# Side-chain replacements in a minibinder against phosphoheptose isomerase

The target was bacterial phosphoheptose isomerase.

Target sequence: MPAQHFATHFSEHRKVIDACIASLQPASDAAAEAIISSLGRGGKILAFGNGGSATQASHLVEELIGRFKETRRALPAISLVADSGVATCIANDFGYGALFERQVEALATMGDAVVGITTSGRSENVLRGLKAAKDKGAVTIALCGKQGLTGADADLVVAVPSEEGAFIQEVHLMLLHVWCIAIDATVKAGGL

Starting minibinder: SRREEVRRLIARARENMKRHPLFANYLRRLIKRLEEALRSGDDPDDDLVDMLEVVVRRLEALSQ

Computed backbone of the complex, before any changes:
Amino acid sequence: MPAQHFATHFSEHRKVIDACIASLQPASDAAAEAIISSLGRGGKILAFGNGGSATQASHLVEELIGRFKETRRALPAISLVADSGVATCIANDFGYGALFERQVEALATMGDAVVGITTSGRSENVLRGLKAAKDKGAVTIALCGKQGLTGADADLVVAVPSEEGAFIQEVHLMLLHVWCIAIDATVKAGGL
Amino acid sequence: SRREEVRRLIARARENMKRHPLFANYLRRLIKRLEEALRSGDDPDDDLVDMLEVVVRRLEALSQ
């Protein structure tokens, strides 16, 4: 029954939100601060992920270049899923695992912040992108689920306390919006 | 001297690793790069020094 699916999903989501309220704020606030610090020193934001997380990466970028709620100056950001020609070339010639790594090698600099989004914590191309960003001296932020990252490291790991990809992605979008609120407030206060 | 200023900045960064453990990994990587330059006798990268100063100042402000 359609009404049963609605109630079940929202009920389970609420449990995940309660867990986030209990434990996720320090990591989320640290990620927001890292992004603001990078922008404040003239850096840019690179964001990437696969599937639904690819759209989340682009969503963050559009709110930085475009706007979130109020109009402010454009902030520098790049979605590494935006150029399909680049994506197909890298996947065909170097393998899908290199998709973000090769773009990070070309585009990231020491002052940048890099946001890798992987609900599983195990997406090879995201992990390689984060490693390349670390090697470039950028601050690295991973958005993932309860299991954290496996086989790689990031400076900041924002691990939603859930194993369910849908709830993880829903919280990731909420976090992106919360970060945009903090960024907008900092710009308004003259801090960017 | 400039080398002494960089060593003082490193000390501040290490203090902020204790106060802000979520930033400890990032600060450690920046400190390591500066310490390698100091040991090799190379001039520390001005952009790296400036970046660490900005990060440390922001973290010190959060502690207030």

All structures and effects on binding described here were computed predictions rather than measurements.

## Round 1: M51E

Met51, in binder helix 3, lay against target Arg41 and Met110. Its replacement with glutamate was predicted to weaken binding greatly, and the starting design remained the incumbent. The variant could not be placed reliably on the target. Despite the nearby arginine, a carboxylate probably suited this partly nonpolar site poorly.

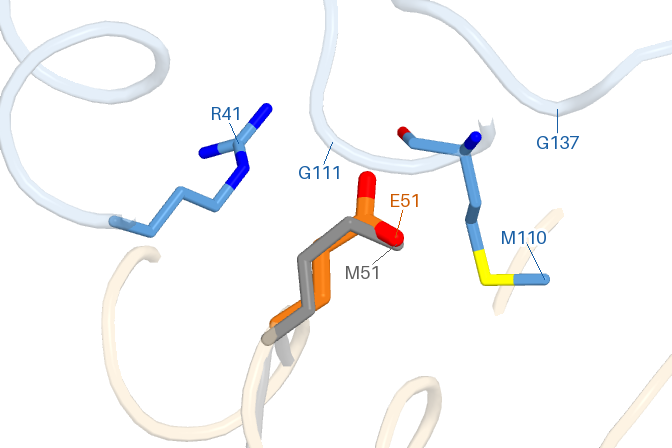
M51E overlaid on the earlier design's pose, with the old side chain gray, the new one orange, and target Arg41, Met110, Gly111 and Gly137 blue. These views use one predicted model apiece and draw its polar contacts as dashes; a bond that most other predictions lack is treated as absent in the text.

## Round 2: L48A

Leu48, also in binder helix 3, touched target Met110. Alanine here improved predicted binding and was carried forward. Ala48 still touched Met110, while binder Asp47 gained a salt bridge to target Arg41, and binder Tyr26 and Arg33 reached target Ala138 and Met110, respectively. Tyr26 lost its hydrogen bond to Arg41, and binder Met51 left Met110. The smaller side chain may have let the helices settle differently.

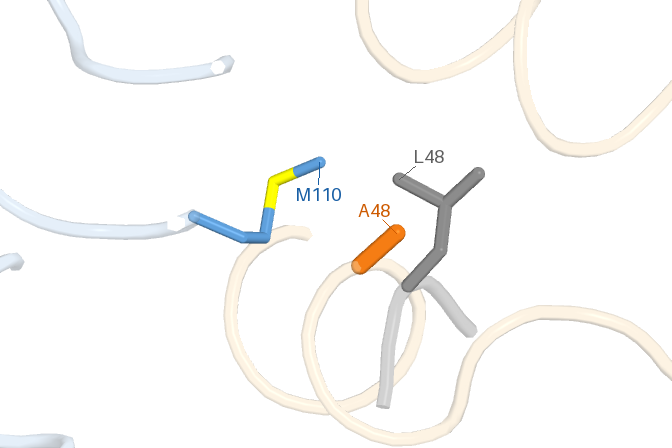
L48A beside target Met110.

## Round 3: Y26L

Tyr26, in binder helix 2, hydrogen-bonded to the backbone of target Gly137 and rested on Ala138, Val139 and Asp155. By the model's reckoning, the Y26L variant was a weaker binder than the incumbent. Leucine kept only the Val139 and Asp155 contacts, suggesting that tyrosine's reach and hydroxyl mattered.

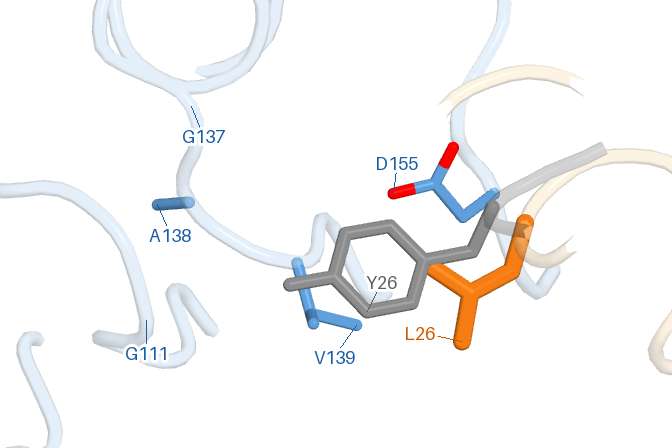
Y26L with target Gly137, Ala138, Val139 and Asp155.

## Round 4: D47F

Asp47, in binder helix 3, formed a salt bridge with target Arg41 and touched Met110. The prediction was that D47F weakened binding sharply. No dependable pose emerged, plausibly because phenylalanine removed the charge pairing and added considerable bulk.

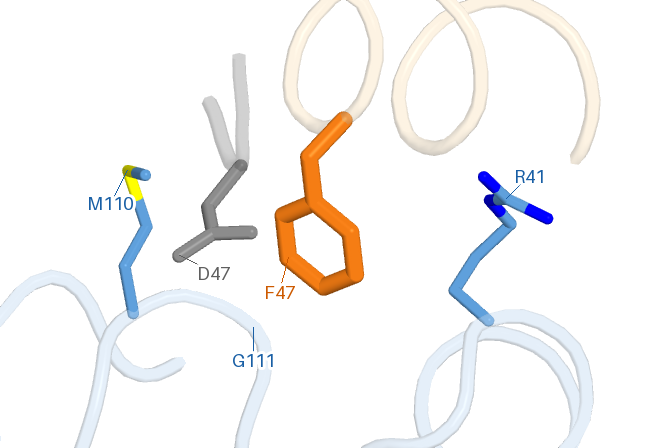
D47F near target Arg41, Met110 and Gly111.

## Round 5: R58Q

Arg58, in binder helix 3, lay along target Glu33, Ile36 and Ser37, forming a salt bridge with Glu33. Glutamine in its place made modelled binding much worse. The binder's position became uncertain, presumably because the shorter, neutral amide could not reproduce arginine's reach and charge.

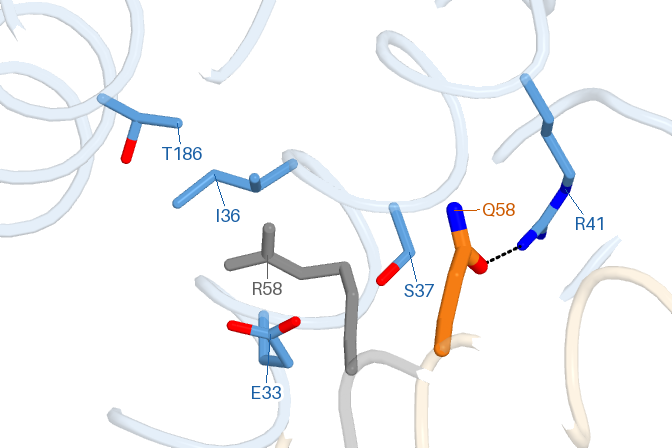
R58Q with target Glu33, Ile36 and Ser37.

## Round 6: D47E/R58V

Binder Asp47 and Arg58 paired with target Arg41 and Glu33, respectively. The model judged the D47E/R58V variant a far weaker binder than the incumbent and found no convincing placement for it. Glutamate preserved a charge at greater length, whereas valine removed one, but neither replacement was tested alone.

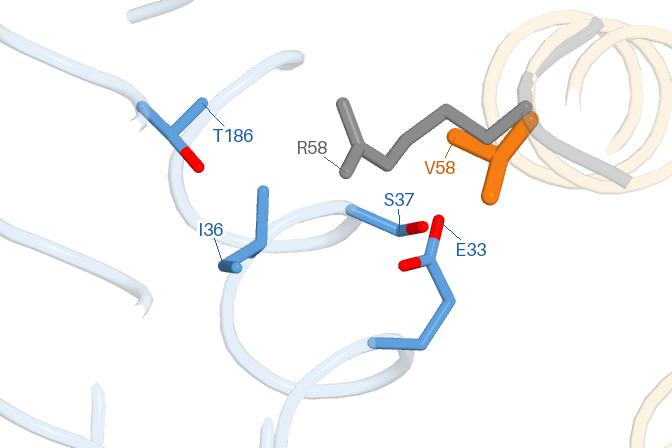
R58V overlaid on the earlier design's pose, with target Glu33, Ile36 and Ser37.

## Round 7: R33Q

Arg33, in binder helix 2, leaned on target Met110 and hydrogen-bonded to the backbone of Asp135. R33Q was predicted to weaken binding substantially. Gln33 only grazed Met110, binder Asp47 and Ala48 lost contact with that residue, and binder Tyr26 left target Ala138. Looser packing around the methionine was a likely cause.

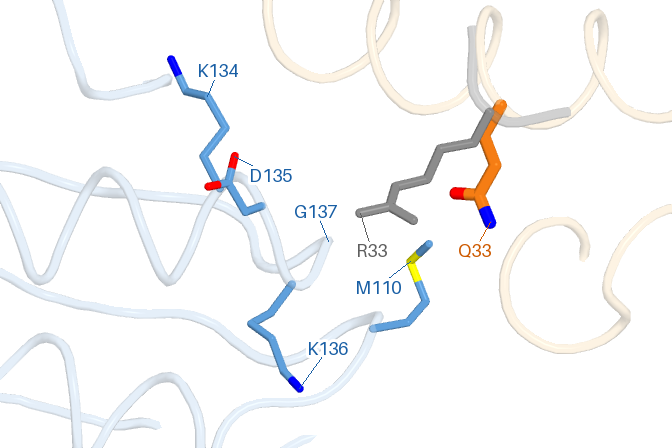
R33Q near target Met110, Lys134 and Asp135.

## Round 8: L62K

Leu62, near the end of binder helix 3, contacted target Glu33. Lysine here improved computed binding, and the incumbent became L48A/L62K. Lys62 kept the contact and added a salt bridge, so a positive charge seemed a better match for this glutamate than a hydrocarbon.

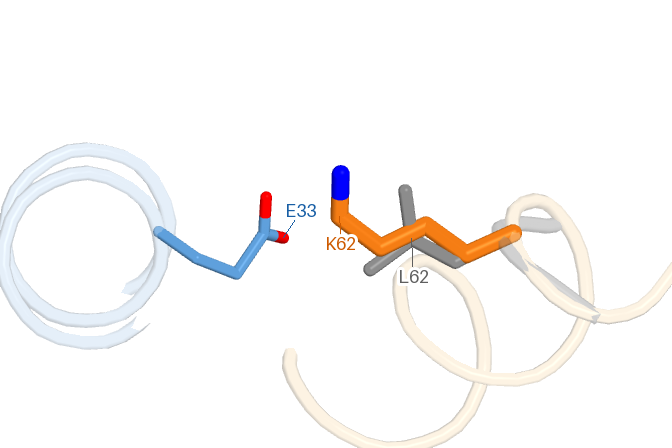
L62K beside target Glu33.

## Round 9: A48L/R58K

Binder Ala48 touched target Met110, while binder Arg58 engaged target Glu33, Ile36 and Ser37. According to the model, the A48L/R58K variant bound far more weakly than the incumbent. It had no reliable pose. Restoring leucine reversed an earlier gain, and lysine, though positive, lacked arginine's broad guanidinium group; either could have contributed.

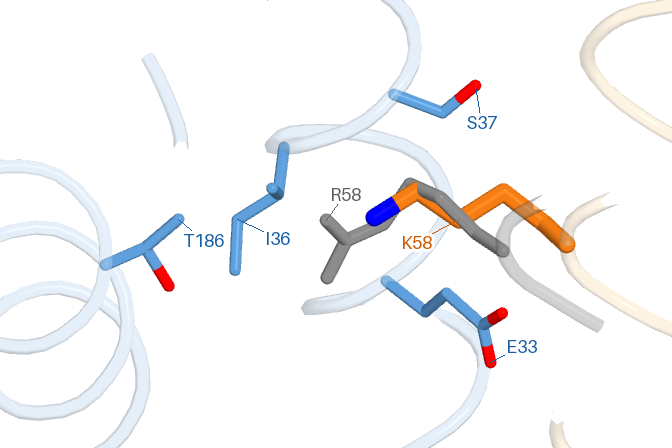
R58K with target Glu33, Ile36 and Ser37.

## Round 10: L30F/D47L

Binder Leu30, in helix 2, and Asp47 both touched target Met110, and Asp47 also paired with target Arg41. The expected effect of L30F/D47L was a large loss of binding. The complex could not be modelled with confidence. Crowding by phenylalanine and removal of the salt bridge were both plausible causes.

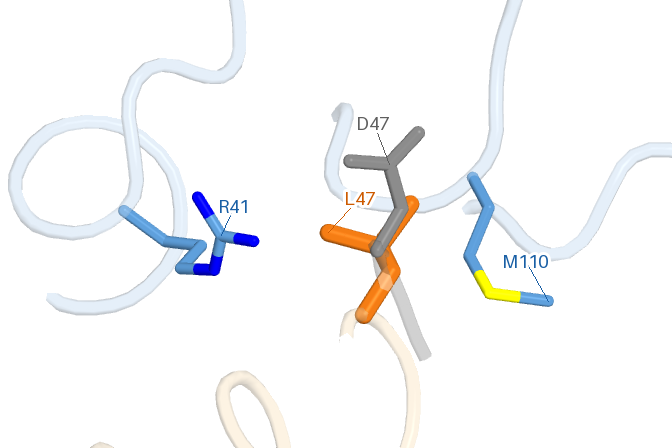
D47L near target Arg41 and Met110.

## Round 11: V54A

Val54, in binder helix 3, sat against target Ser37 and Arg41. Shortening it to alanine markedly worsened predicted binding. Ala54 scarcely reached Ser37, binder Tyr26 lost its hydrogen bond to target Gly137, and binder Leu30 left target Met110. Valine's bulk may have supported the seating of both helices.

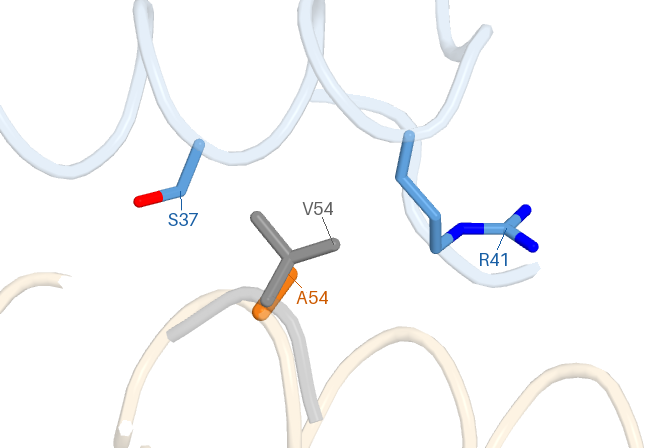
V54A with target Ser37 and Arg41.

## Round 12: V55M

Val55, in binder helix 3, made only marginal contact with target Ser37. In the model's estimate, the V55M variant was a stronger binder than the incumbent, and the replacement was kept. Met55 remained just as marginal, while binder Phe23 and Leu30 lost contact with target Ala34 and Met110, respectively. These contacts did not explain the gain.

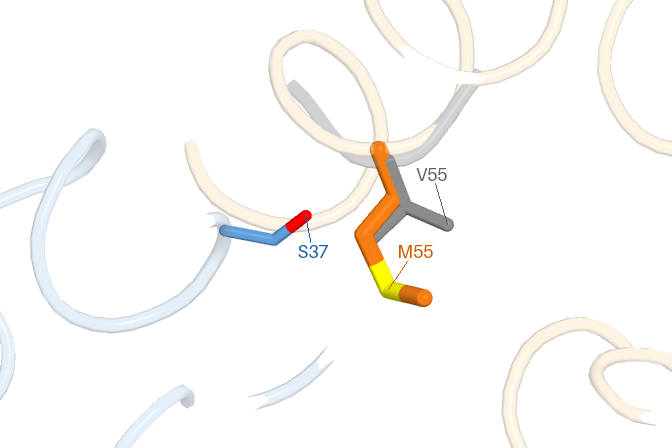
V55M beside target Ser37.

## Round 13: Y26H

Binder Tyr26 still hydrogen-bonded to target Gly137 and lay on Ala138, Val139 and Asp155. The calculation indicated that Y26H weakened binding severely. Like leucine, histidine retained only the Val139 and Asp155 contacts, its ring apparently too short to reach the Gly137 backbone.

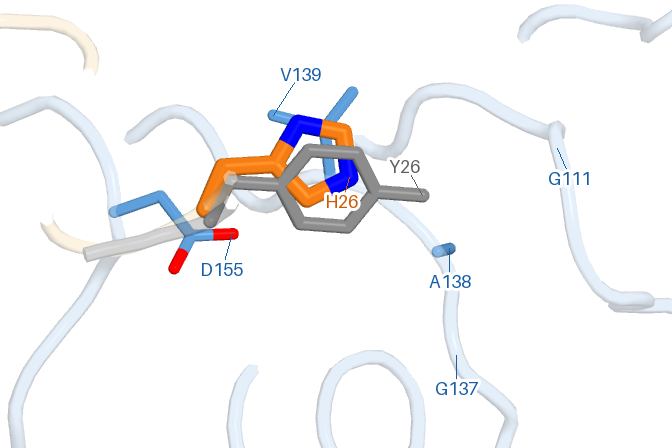
Y26H with target Gly137, Ala138, Val139 and Asp155.

## Round 14: Y26W/R33N

Binder Tyr26 and Arg33 hydrogen-bonded to the target backbone at Gly137 and Asp135, and Arg33 also touched target Met110. Together, Y26W and R33N made computed binding much worse. Trp26 contacted target Ala34, Val139 and Asp155, while Asn33 merely brushed Met110. Both hydrogen bonds were gone, but the loss could not be assigned to either replacement.

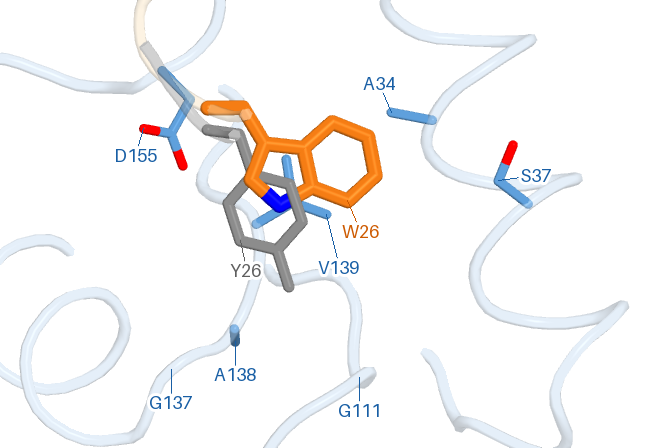
Y26W among target Ala34, Gly137, Val139 and Asp155.

## Round 15: F23L/D50S

Phe23, in binder helix 2, rested on target Ala30 and Glu33; Asp50, in binder helix 3, hardly touched target Arg41. The model rated the F23L/D50S variant a stronger binder, and it became the incumbent. Leu23 kept both contacts and added target Leu156, while Ser50 hydrogen-bonded to Arg41. Binder Leu59 also reached Glu33, and binder Arg58 left target Ser37. Better nonpolar fit, the new hydrogen bond, or both may have helped.

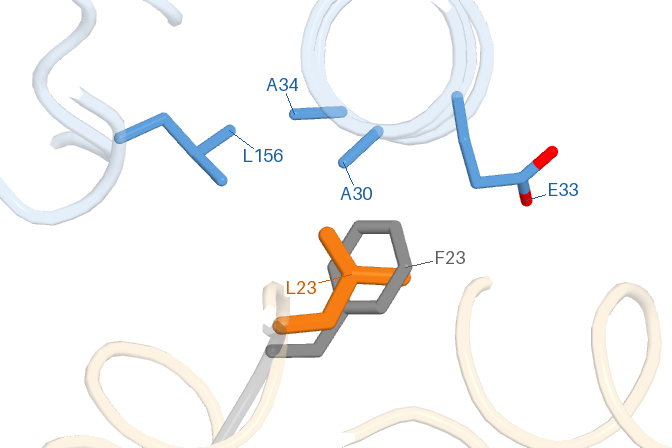
F23L with target Ala30, Glu33, Ala34 and Leu156.

## Round 16: E5R/R33I

Glu5, in binder helix 1, had no consistent target contact. Binder Arg33 touched target Met110 but no longer showed its backbone hydrogen bond. E5R/R33I was predicted to leave binding about unchanged, and the incumbent was retained. Arg5 likewise made no lasting contact, whereas Ile33 lay against Met110. Packing may therefore have mattered more than charge at position 33, although R33I was not tested alone.

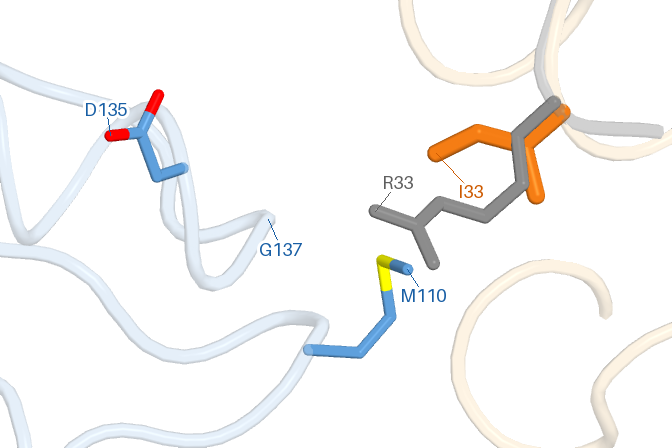
R33I near target Met110, Asp135 and Gly137.

## The resulting design: F23L/L48A/D50S/V55M/L62K

The best design emerged from round 15. It was predicted to bind far better than the starting design, with a confidently modelled interface.

Final sequence: SRREEVRRLIARARENMKRHPLLANYLRRLIKRLEEALRSGDDPDDDAVSMLEVMVRRLEAKSQ

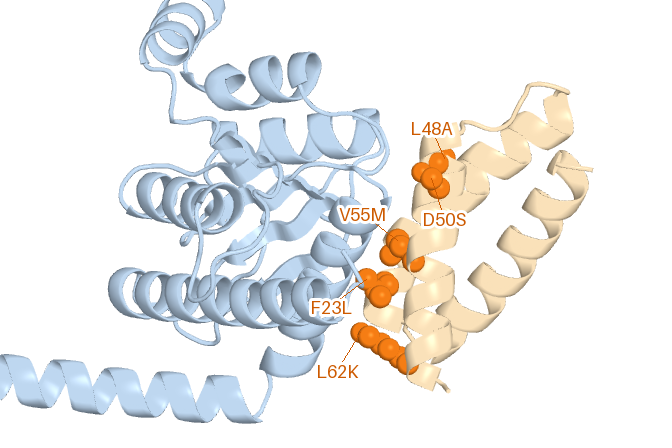
The final complex, with the target pale blue, the binder pale orange, and side chains differing from the start as orange spheres.

The predictions favored an interface carried by binder helices 2 and 3. In helix 2, Leu22 and Leu23 covered the patch formed by target Pro26, Ala30 and Leu156. Binder position 26 did best with tyrosine, which reached the target Gly137 backbone, and position 33 appeared to need a side chain able to pack against target Met110. Binder Arg29, never varied, paired with target Asp155 and hydrogen-bonded to the nearby backbone.

In helix 3, the predictions favored complementary charges: binder Asp47 facing target Arg41, and binder Arg58 and Lys62 facing target Glu33. Between them, binder Met51 and Val54 supplied nonpolar bulk against target Ser37 and Arg41, and binder Ser50 added a hydrogen bond. Alanine was preferred to leucine at binder position 48, and methionine to valine at 55, the latter for no evident reason. The changes to avoid in the binder, according to the predictions, were removing the charge at 47 or 58, placing an acid at 51, shortening the side chain at 26 or 54, and introducing a polar amide at 33.